Scientist: What are the target and the starting sequences?

Colleague: The target is a DUF2958 domain-containing protein from unclassified Dyadobacter.

Target sequence: MSQMIPQNLIEIMIHNAQEVQNDLGKDHSPVVKLHSKYGRAIWLLSELDPVNNIAFGLCDLGQGKPELSYVSLTDLASIKHARLKVPMVEADPGFDGKYPMSIYLKAAKAAGRVVEDDAVLLKV

Starting binder, the first template: METEEERRLRRRNRRVREQIRERLQEAIERFQSNPDDEDLEELEFIIFILGKNYSRIFEFLEKLEQ

Backbone model:
Amino acid sequence: MSQMIPQNLIEIMIHNAQEVQNDLGKDHSPVVKLHSKYGRAIWLLSELDPVNNIAFGLCDLGQGKPELSYVSLTDLASIKHARLKVPMVEADPGFDGKYPMSIYLKAAKAAGRVVEDDAVLLKV
Amino acid sequence: METEEERRLRRRNRRVREQIRERLQEAIERFQSNPDDEDLEELEFIIFILGKNYSRIFEFLEKLEQ
């Protein structure tokens, strides 16, 4: 059974969440990108509470309103395609969060969706 | 007694709770208003996630406010 998020990235997000508790102004980069395999949802996540398995980051449900929010990784991992019986949500192993979350958020609000294009993000 | 960082986190958490409620209501309204919408399967997925998140995130945030 494959793990949705690699353990080393989980540990980074746990550390980020601890730093935020002492300095909410910390502007971490997204560590993990999750996406809906059969839909439009995208999550760029930077923090994780390991006790409750709840992550925080830029959440884009594909409805034009990307925003920072919490999401349960337990709930996301539990969702299976009704017919195919495979996970609906998976990580993008090629994602590299090169910019602070605030840059991704600003670009996403202007575009109405998550933006990953370096040409756009460098100009934010 | 409460630090400035604790107050800022409380505000972040309150804003997120309001956002989840609003997105869930919007998704339900769209789902109900056009039963022939080609997006119904996507809206169902969104409603499932938001409904689960609302309950679980609300419980989580209440624990932090202890």

The structures here are computed models, and every outcome is a predicted change in binding rather than a measured one.

Scientist: Take R23Q, in the binder's helix 1. Does it weaken the interaction between the binder and the target?

Colleague: Yes, it is predicted to weaken it, so the template stays as it is. R23 packs on the target's K65 and E67 and forms a salt bridge with E67, despite the like charge of K65 nearby. Q23 keeps only a hydrogen bond to the backbone of K65. The likely reason is charge: neutral glutamine can't form a salt bridge with E67.

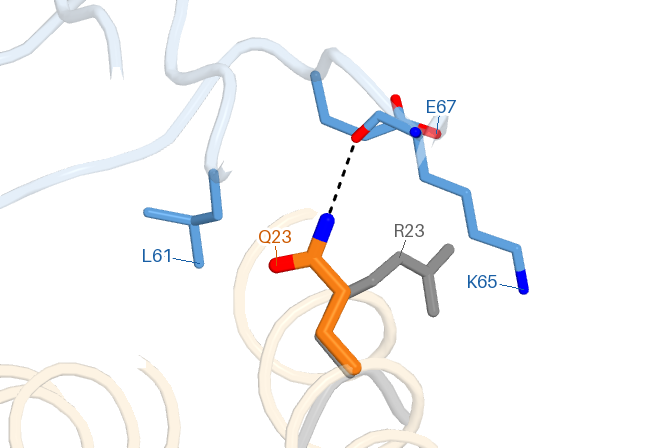
R23Q on the binder, with the old side chain in gray, the new one in orange and the target's L61, K65 and E67 in blue. Each close-up shows one of several predicted models, with close polar atoms joined by dashes; the text counts only contacts that most of the models share.

Scientist: The next design pairs E5I, early in helix 1, with K52L in helix 2. What's the effect on binding?

Colleague: Negative, and by a large predicted margin. In the template, E5 packs on the target's L24 and K52 on its D75. The model gives no reliable placement for the double mutant, so there are no new contacts to interpret, and the pair doesn't show which mutation does the harm. The template is unchanged.

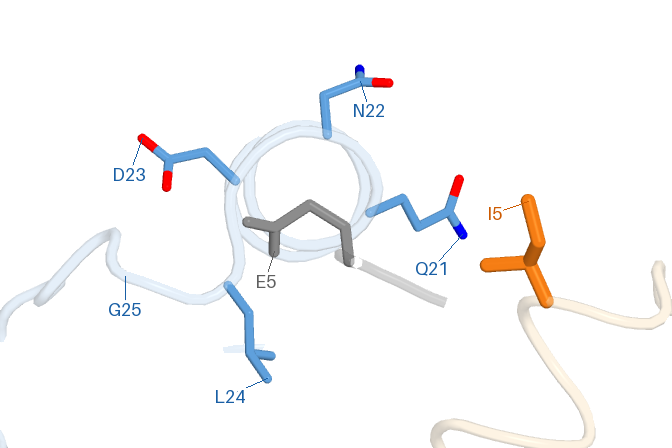
E5I on the binder, laid onto the earlier design's pose, near the target's Q21, N22, D23, L24 and G25.

Scientist: How would Q19N and R23K, made together in helix 1, change the interaction with the target?

Colleague: They likely wouldn't change it; the predicted binding is about the same, and the template stays. Q19 packs on the target's E67 and hydrogen-bonds to the backbone of L68, whereas N19 packs on and hydrogen-bonds to E67. K23 packs on K65 and hydrogen-bonds to its backbone, without R23's salt bridge to E67. Elsewhere, the binder's E42 gains a salt bridge with the target's R40, while R56 loses a hydrogen bond to S72. One inference is that these gains and losses roughly cancel.

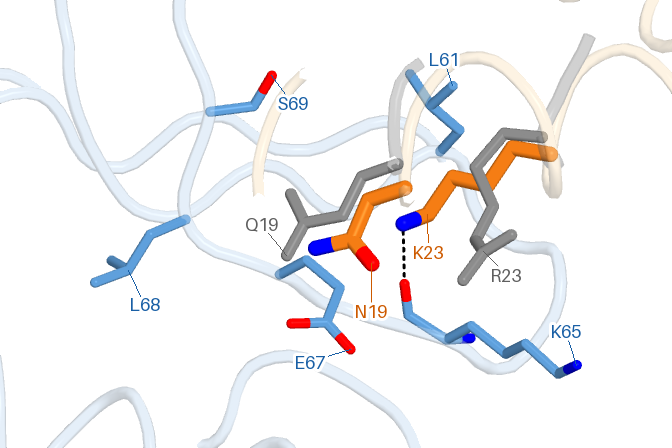
R23K and Q19N on the binder, with the target's L61, K65, E67, L68 and S69.

Scientist: If E5Y were made on its own, would you call the result a stronger or weaker binder?

Colleague: Stronger, by prediction, and it becomes the new template. E5 packs only on the target's L24; Y5 packs on both L24 and Q21. A larger, aromatic side chain probably suits greasy L24 better than a charged glutamate does.

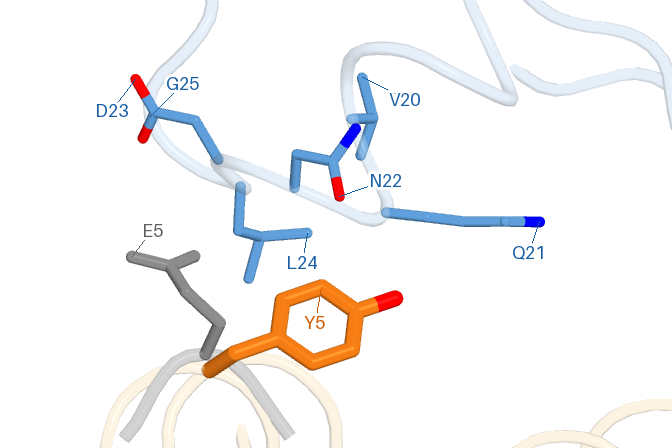
E5Y on the binder, with the target's V20, Q21, N22, D23, L24 and G25.

Scientist: Now E42Y, at the start of helix 2, together with K52L. Does the pair improve binding to the target?

Colleague: No, it makes predicted binding far worse, and the E5Y template is kept. E42 packs on the target's G39 and hydrogen-bonds to the backbone of R40, while K52 packs on D75. The double mutant has no trustworthy modelled position, so the contacts can't explain the drop or assign it to either mutation.

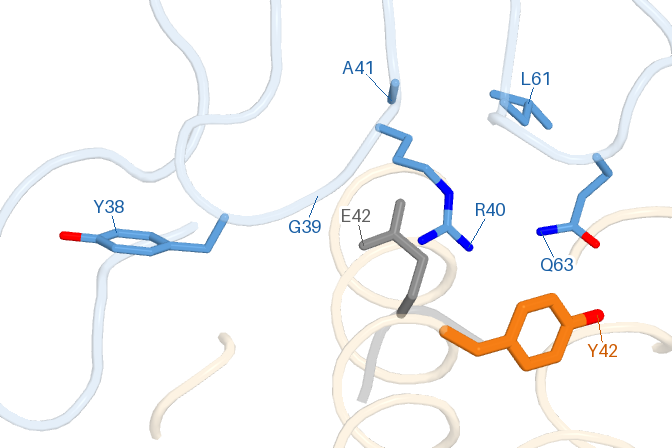
E42Y on the binder, with the target's Y38, G39, R40, A41, L61 and Q63.

Scientist: Should I expect N53Y plus F60E, both in helix 2, to boost binding?

Colleague: No, expect a steep decline, according to the prediction. The template doesn't change. N53 sits only lightly against the target's Y70, V71, S72 and D75. F60 is much more engaged, packing on D49, N52, I54 and Y70. Again the model can't place the mutant with confidence. Putting a negative charge beside D49 in place of an aromatic ring is a plausible problem, but N53Y could also contribute.

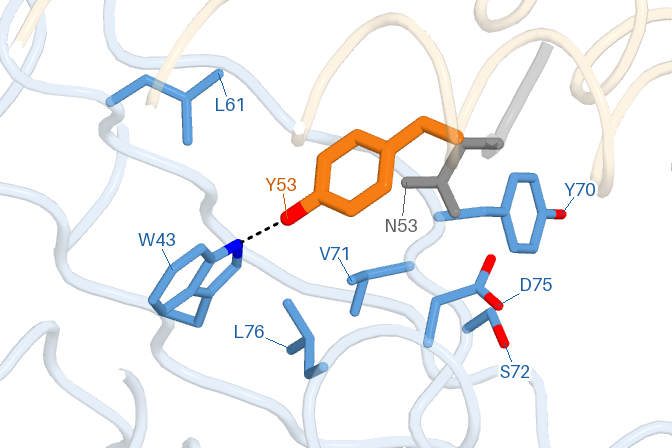
N53Y on the binder, with the target's W43, L61, Y70, V71, S72, D75 and L76.

Scientist: Does combining E42Y with F60A weaken the interaction?

Colleague: Yes, it is predicted to weaken it, and the template remains. Y42 still packs on the target's G39 and hydrogen-bonds to the backbone of R40, adding the backbones of A41 and L61. A60, however, packs only on N52, losing D49, I54 and Y70. Small alanine probably fills that area poorly, though the pairing leaves E42Y under suspicion too.

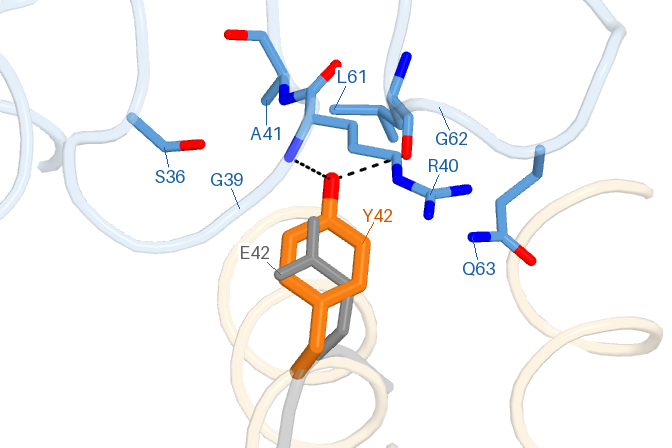
E42Y on the binder, with the target's S36, G39, R40, A41, L61, G62 and Q63.

Scientist: I46V is a slight trim in helix 2. What does it do to binding?

Colleague: Neutral, as far as the prediction goes, so the template stays put. I46 and V46 both pack on the target's L61 and Q63. The binder's I49 loses packing on W43 and L76, yet predicted binding holds. Valine is presumably similar enough in size and greasiness to do the same job.

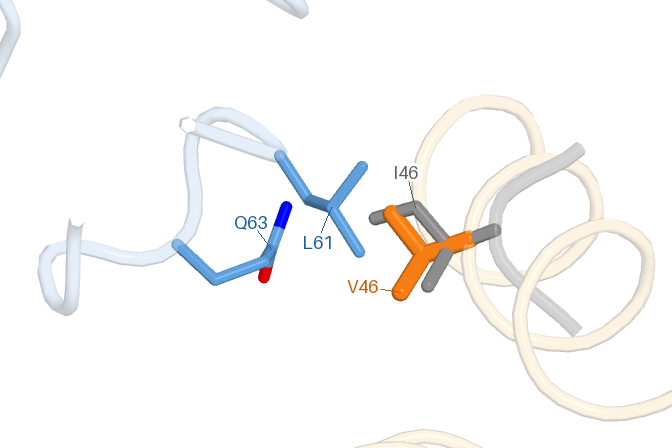
I46V on the binder, with the target's L61 and Q63.

Scientist: How would Q19G, in helix 1, change the interaction?

Colleague: It would strengthen it, the prediction says, and the template now carries E5Y and Q19G. That isn't obvious from position 19 itself: Q19 packs on the target's E67 and hydrogen-bonds to the backbone of L68, while G19 is left with only a marginal touch on E67. The binder's E42 does gain a salt bridge with R40, which may help, but the contacts don't fully account for the gain.

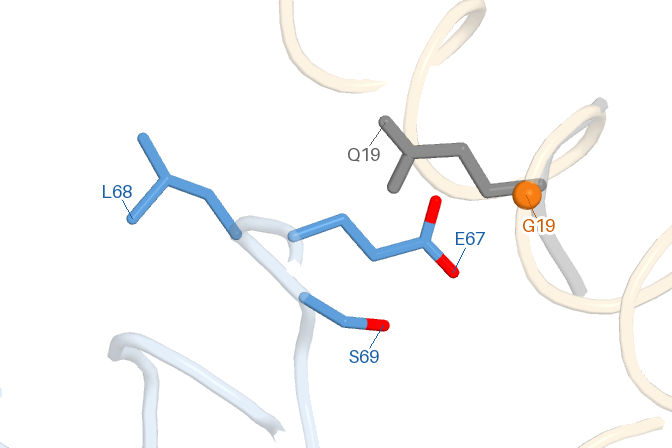
Q19G on the binder, with the target's E67, L68 and S69.

Scientist: If R23Q were made on this newer template, would you call the result a stronger or weaker binder?

Colleague: Weaker, by prediction, so R23 stays in the template. Q23 now hydrogen-bonds through its side chain to the target's Q63, E67 and the backbone of K65, and through its own backbone to Q63. But the salt bridge between R23 and E67 is gone, and the binder's R30 loses its hydrogen bond to Q63. The inference is that extra polar contacts don't make up for the missing positive charge.

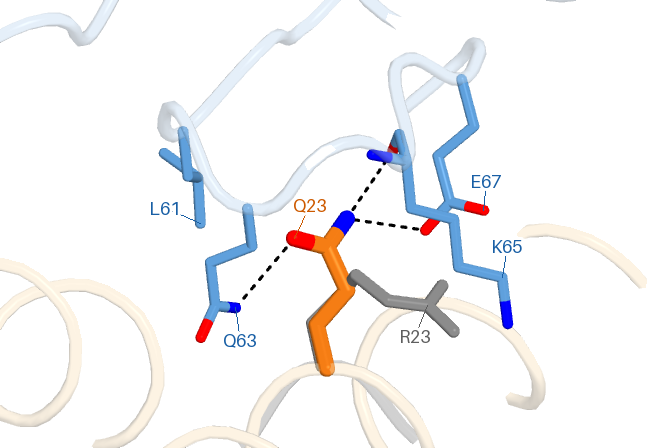
R23Q on the binder, with the target's L61, Q63, K65 and E67.

Scientist: Let's isolate E42Y. Does it improve binding to the target?

Colleague: No, it makes predicted binding worse, and the template keeps E42. There, E42 packs on the target's G39 and R40, hydrogen-bonds to R40's backbone and forms a salt bridge with R40. Y42 only packs on R40, and the binder's I46 loses its packing on L61. Losing the negative charge opposite R40 is the likely cost.

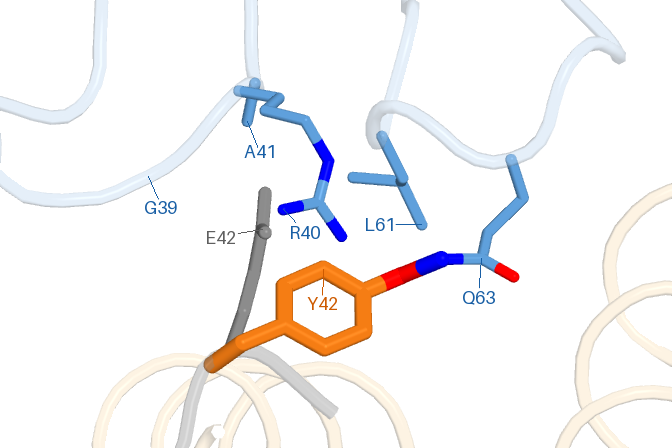
E42Y on the binder, with the target's G39, R40, A41, L61 and Q63.

Scientist: And K52L by itself: should I expect it to boost binding?

Colleague: No, expect no change, on the model's account; the template stands. Both K52 and L52 pack on the target's D75, and no other contact changes, which fits a neutral result in this context.

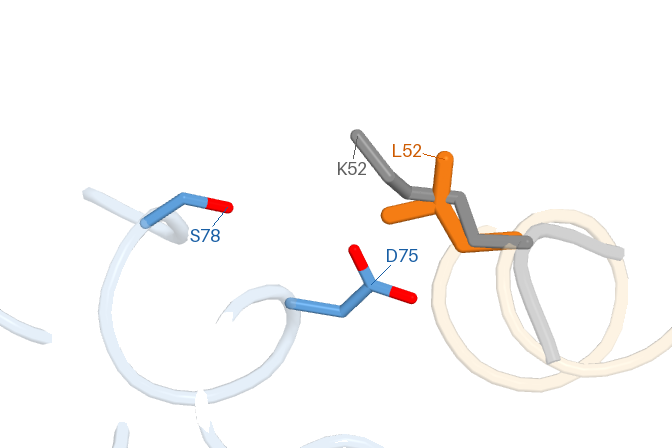
K52L on the binder, with the target's D75 and S78.

Scientist: F48G removes a whole aromatic side chain from helix 2. Does that weaken the interaction?

Colleague: No, the interaction is predicted to be essentially unaffected, and the template is retained. F48 packs on the target's I79, while G48 has no steady contact with the target. The binder's F45 and I49 also pack on I79, so they may cover for the loss.

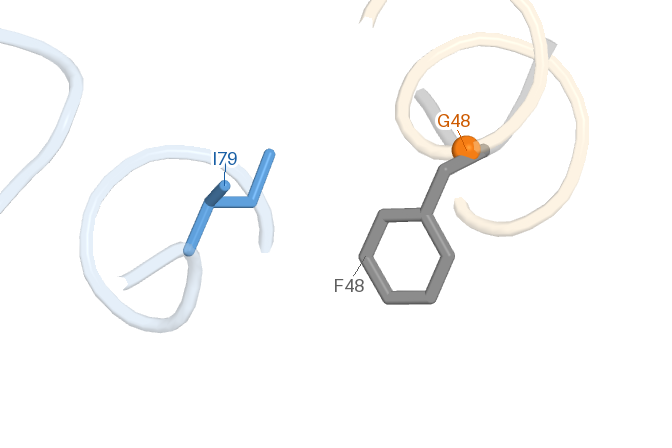
F48G on the binder, with the target's I79.

Scientist: What's the effect of I49M and R56K together?

Colleague: Positive, in the prediction, so both mutations join E5Y and Q19G in the template. I49 packs on the target's W43, L76 and I79; M49 gives up W43 but picks up L61. K56 keeps R56's packing on D75 and its salt bridge there. The binder's R23 also gains packing on L61, while F45 loses S36. Flexible, greasy methionine may suit this patch, but the pair doesn't separate its effect from that of R56K.

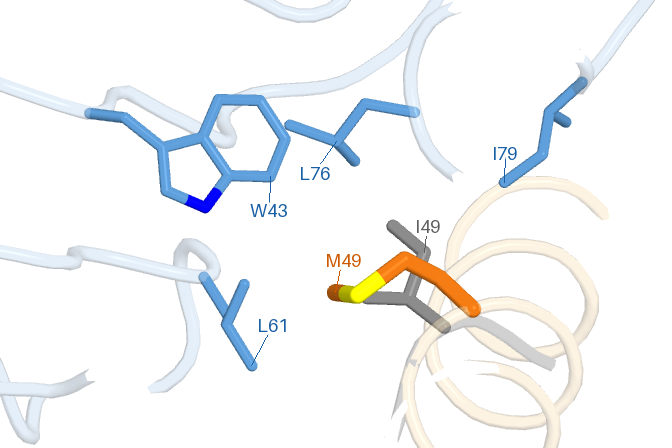
I49M on the binder, with the target's W43, L61, L76 and I79.

Scientist: How would R8F, in helix 1, combined with K52L, change the interaction?

Colleague: It would weaken it greatly, the prediction suggests, so the template is unchanged. Locally that looks odd. R8 only grazes the target's L24 and G25, whereas F8 packs on V20 and L24, and L52 still packs on D75. The binder's E26 and N53 gain packing on K65 and V71, while R23 loses L61. These contacts don't explain so large a drop, nor do they show which mutation causes it.

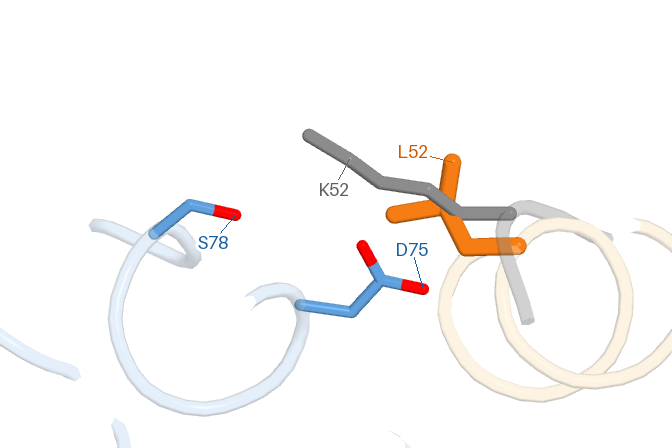
K52L on the binder, with the target's D75 and S78.

Scientist: If N13Y and K52L were made together, would the result be a stronger or weaker binder?

Colleague: Much weaker, by prediction, and the template holds. N13 has only a glancing contact with the target's Y70, and K52 packs on D75. The model finds no dependable position for the mutant, so the cause stays open between the two mutations.

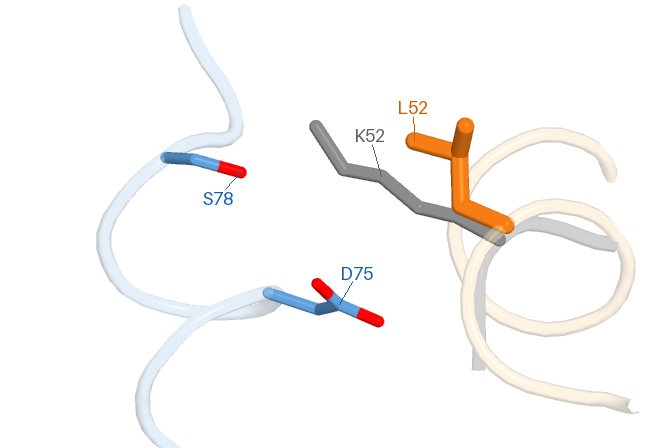
K52L on the binder, with the target's D75 and S78.

Scientist: Does E42Y improve binding now that M49 and K56 are in place?

Colleague: No, predicted binding gets worse, and E42 stays in the template. Y42 still packs on the target's G39 and R40 and hydrogen-bonds to the backbones of A41 and L61. The binder's N13 even gains a hydrogen bond to Y70. What disappears is E42's salt bridge with R40, along with the hydrogen bond to R40's backbone, so the lost charge again looks like the likely reason.

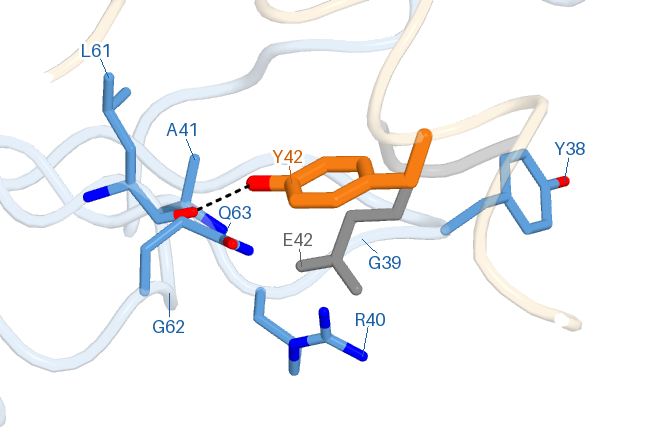
E42Y on the binder, with the target's Y38, G39, R40, A41, L61, G62 and Q63.

Scientist: Should I expect K52L alone to boost binding on this same template?

Colleague: No, expect a sharp decline, the prediction says, so K52 stays. L52 packs on the target's D75 and adds I79, but the whole pose shifts. The binder's F45 loses W43 and V89, and F48 loses I79. Those losses plausibly account for the drop, though the contacts don't say why the earlier template tolerates K52L. This result also means K52L alone could account for the large drops seen with R8F and N13Y.

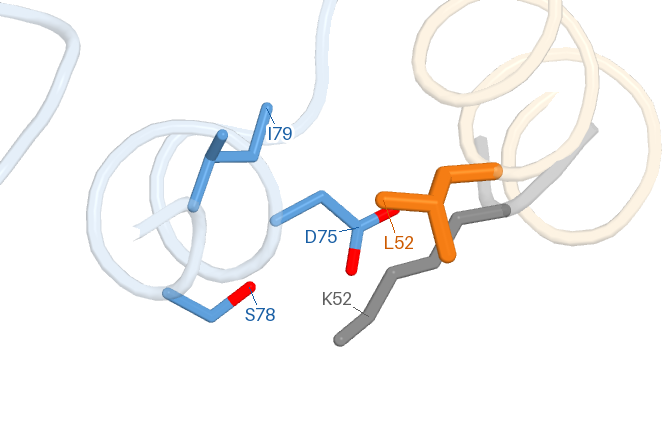
K52L on the binder, with the target's D75, S78 and I79.

Scientist: Which design is the best overall, then?

Colleague: The current template, with E5Y, Q19G, I49M and R56K. It is predicted to bind far more strongly than the starting design, and its modelled interface is confident.

Best design: METEYERRLRRRNRRVREGIRERLQEAIERFQSNPDDEDLEELEFIIFMLGKNYSKIFEFLEKLEQ

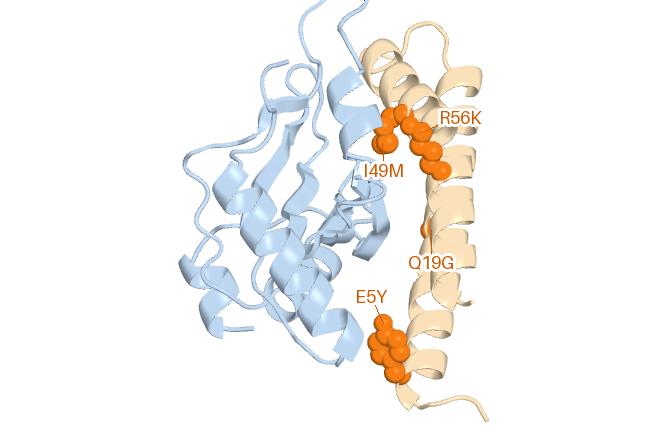
The whole final complex, with the target in pale blue, the binder in pale orange and the side chains that differ from the start as orange spheres.

Scientist: So what does this target want from a binder?

Colleague: The predictions favor a greasy center with matched charges around it. In helix 2, F45, M49, I57 and F60 cover a patch that includes the target's W43, I54, L61, Y70, L76 and I79. Methionine at 49 is favored only as part of a pair with K56, whose positive charge meets D75. Position 46 accepts isoleucine or valine, and F48 looks dispensable, at least on the earlier templates.

For charge, keep arginine at 23, facing E67; glutamine is predicted to be worse both times, while lysine is tolerated alongside Q19N. Keep glutamate at 42, facing R40, since tyrosine loses out even when tested alone. R12, which forms a salt bridge with the target's E47, is also worth keeping, though no design tests it.

In helix 1, tyrosine at 5 is favored against L24, and glycine at 19, for reasons the contacts leave unclear.

As for what to avoid, K52L is risky: neutral on one template, strongly unfavorable on a later one. Replacing F60 with glutamate or alanine also looks unwise, but both come paired with other mutations, so that caution is tentative. Positions 8, 13 and 53 remain unresolved for the same reason.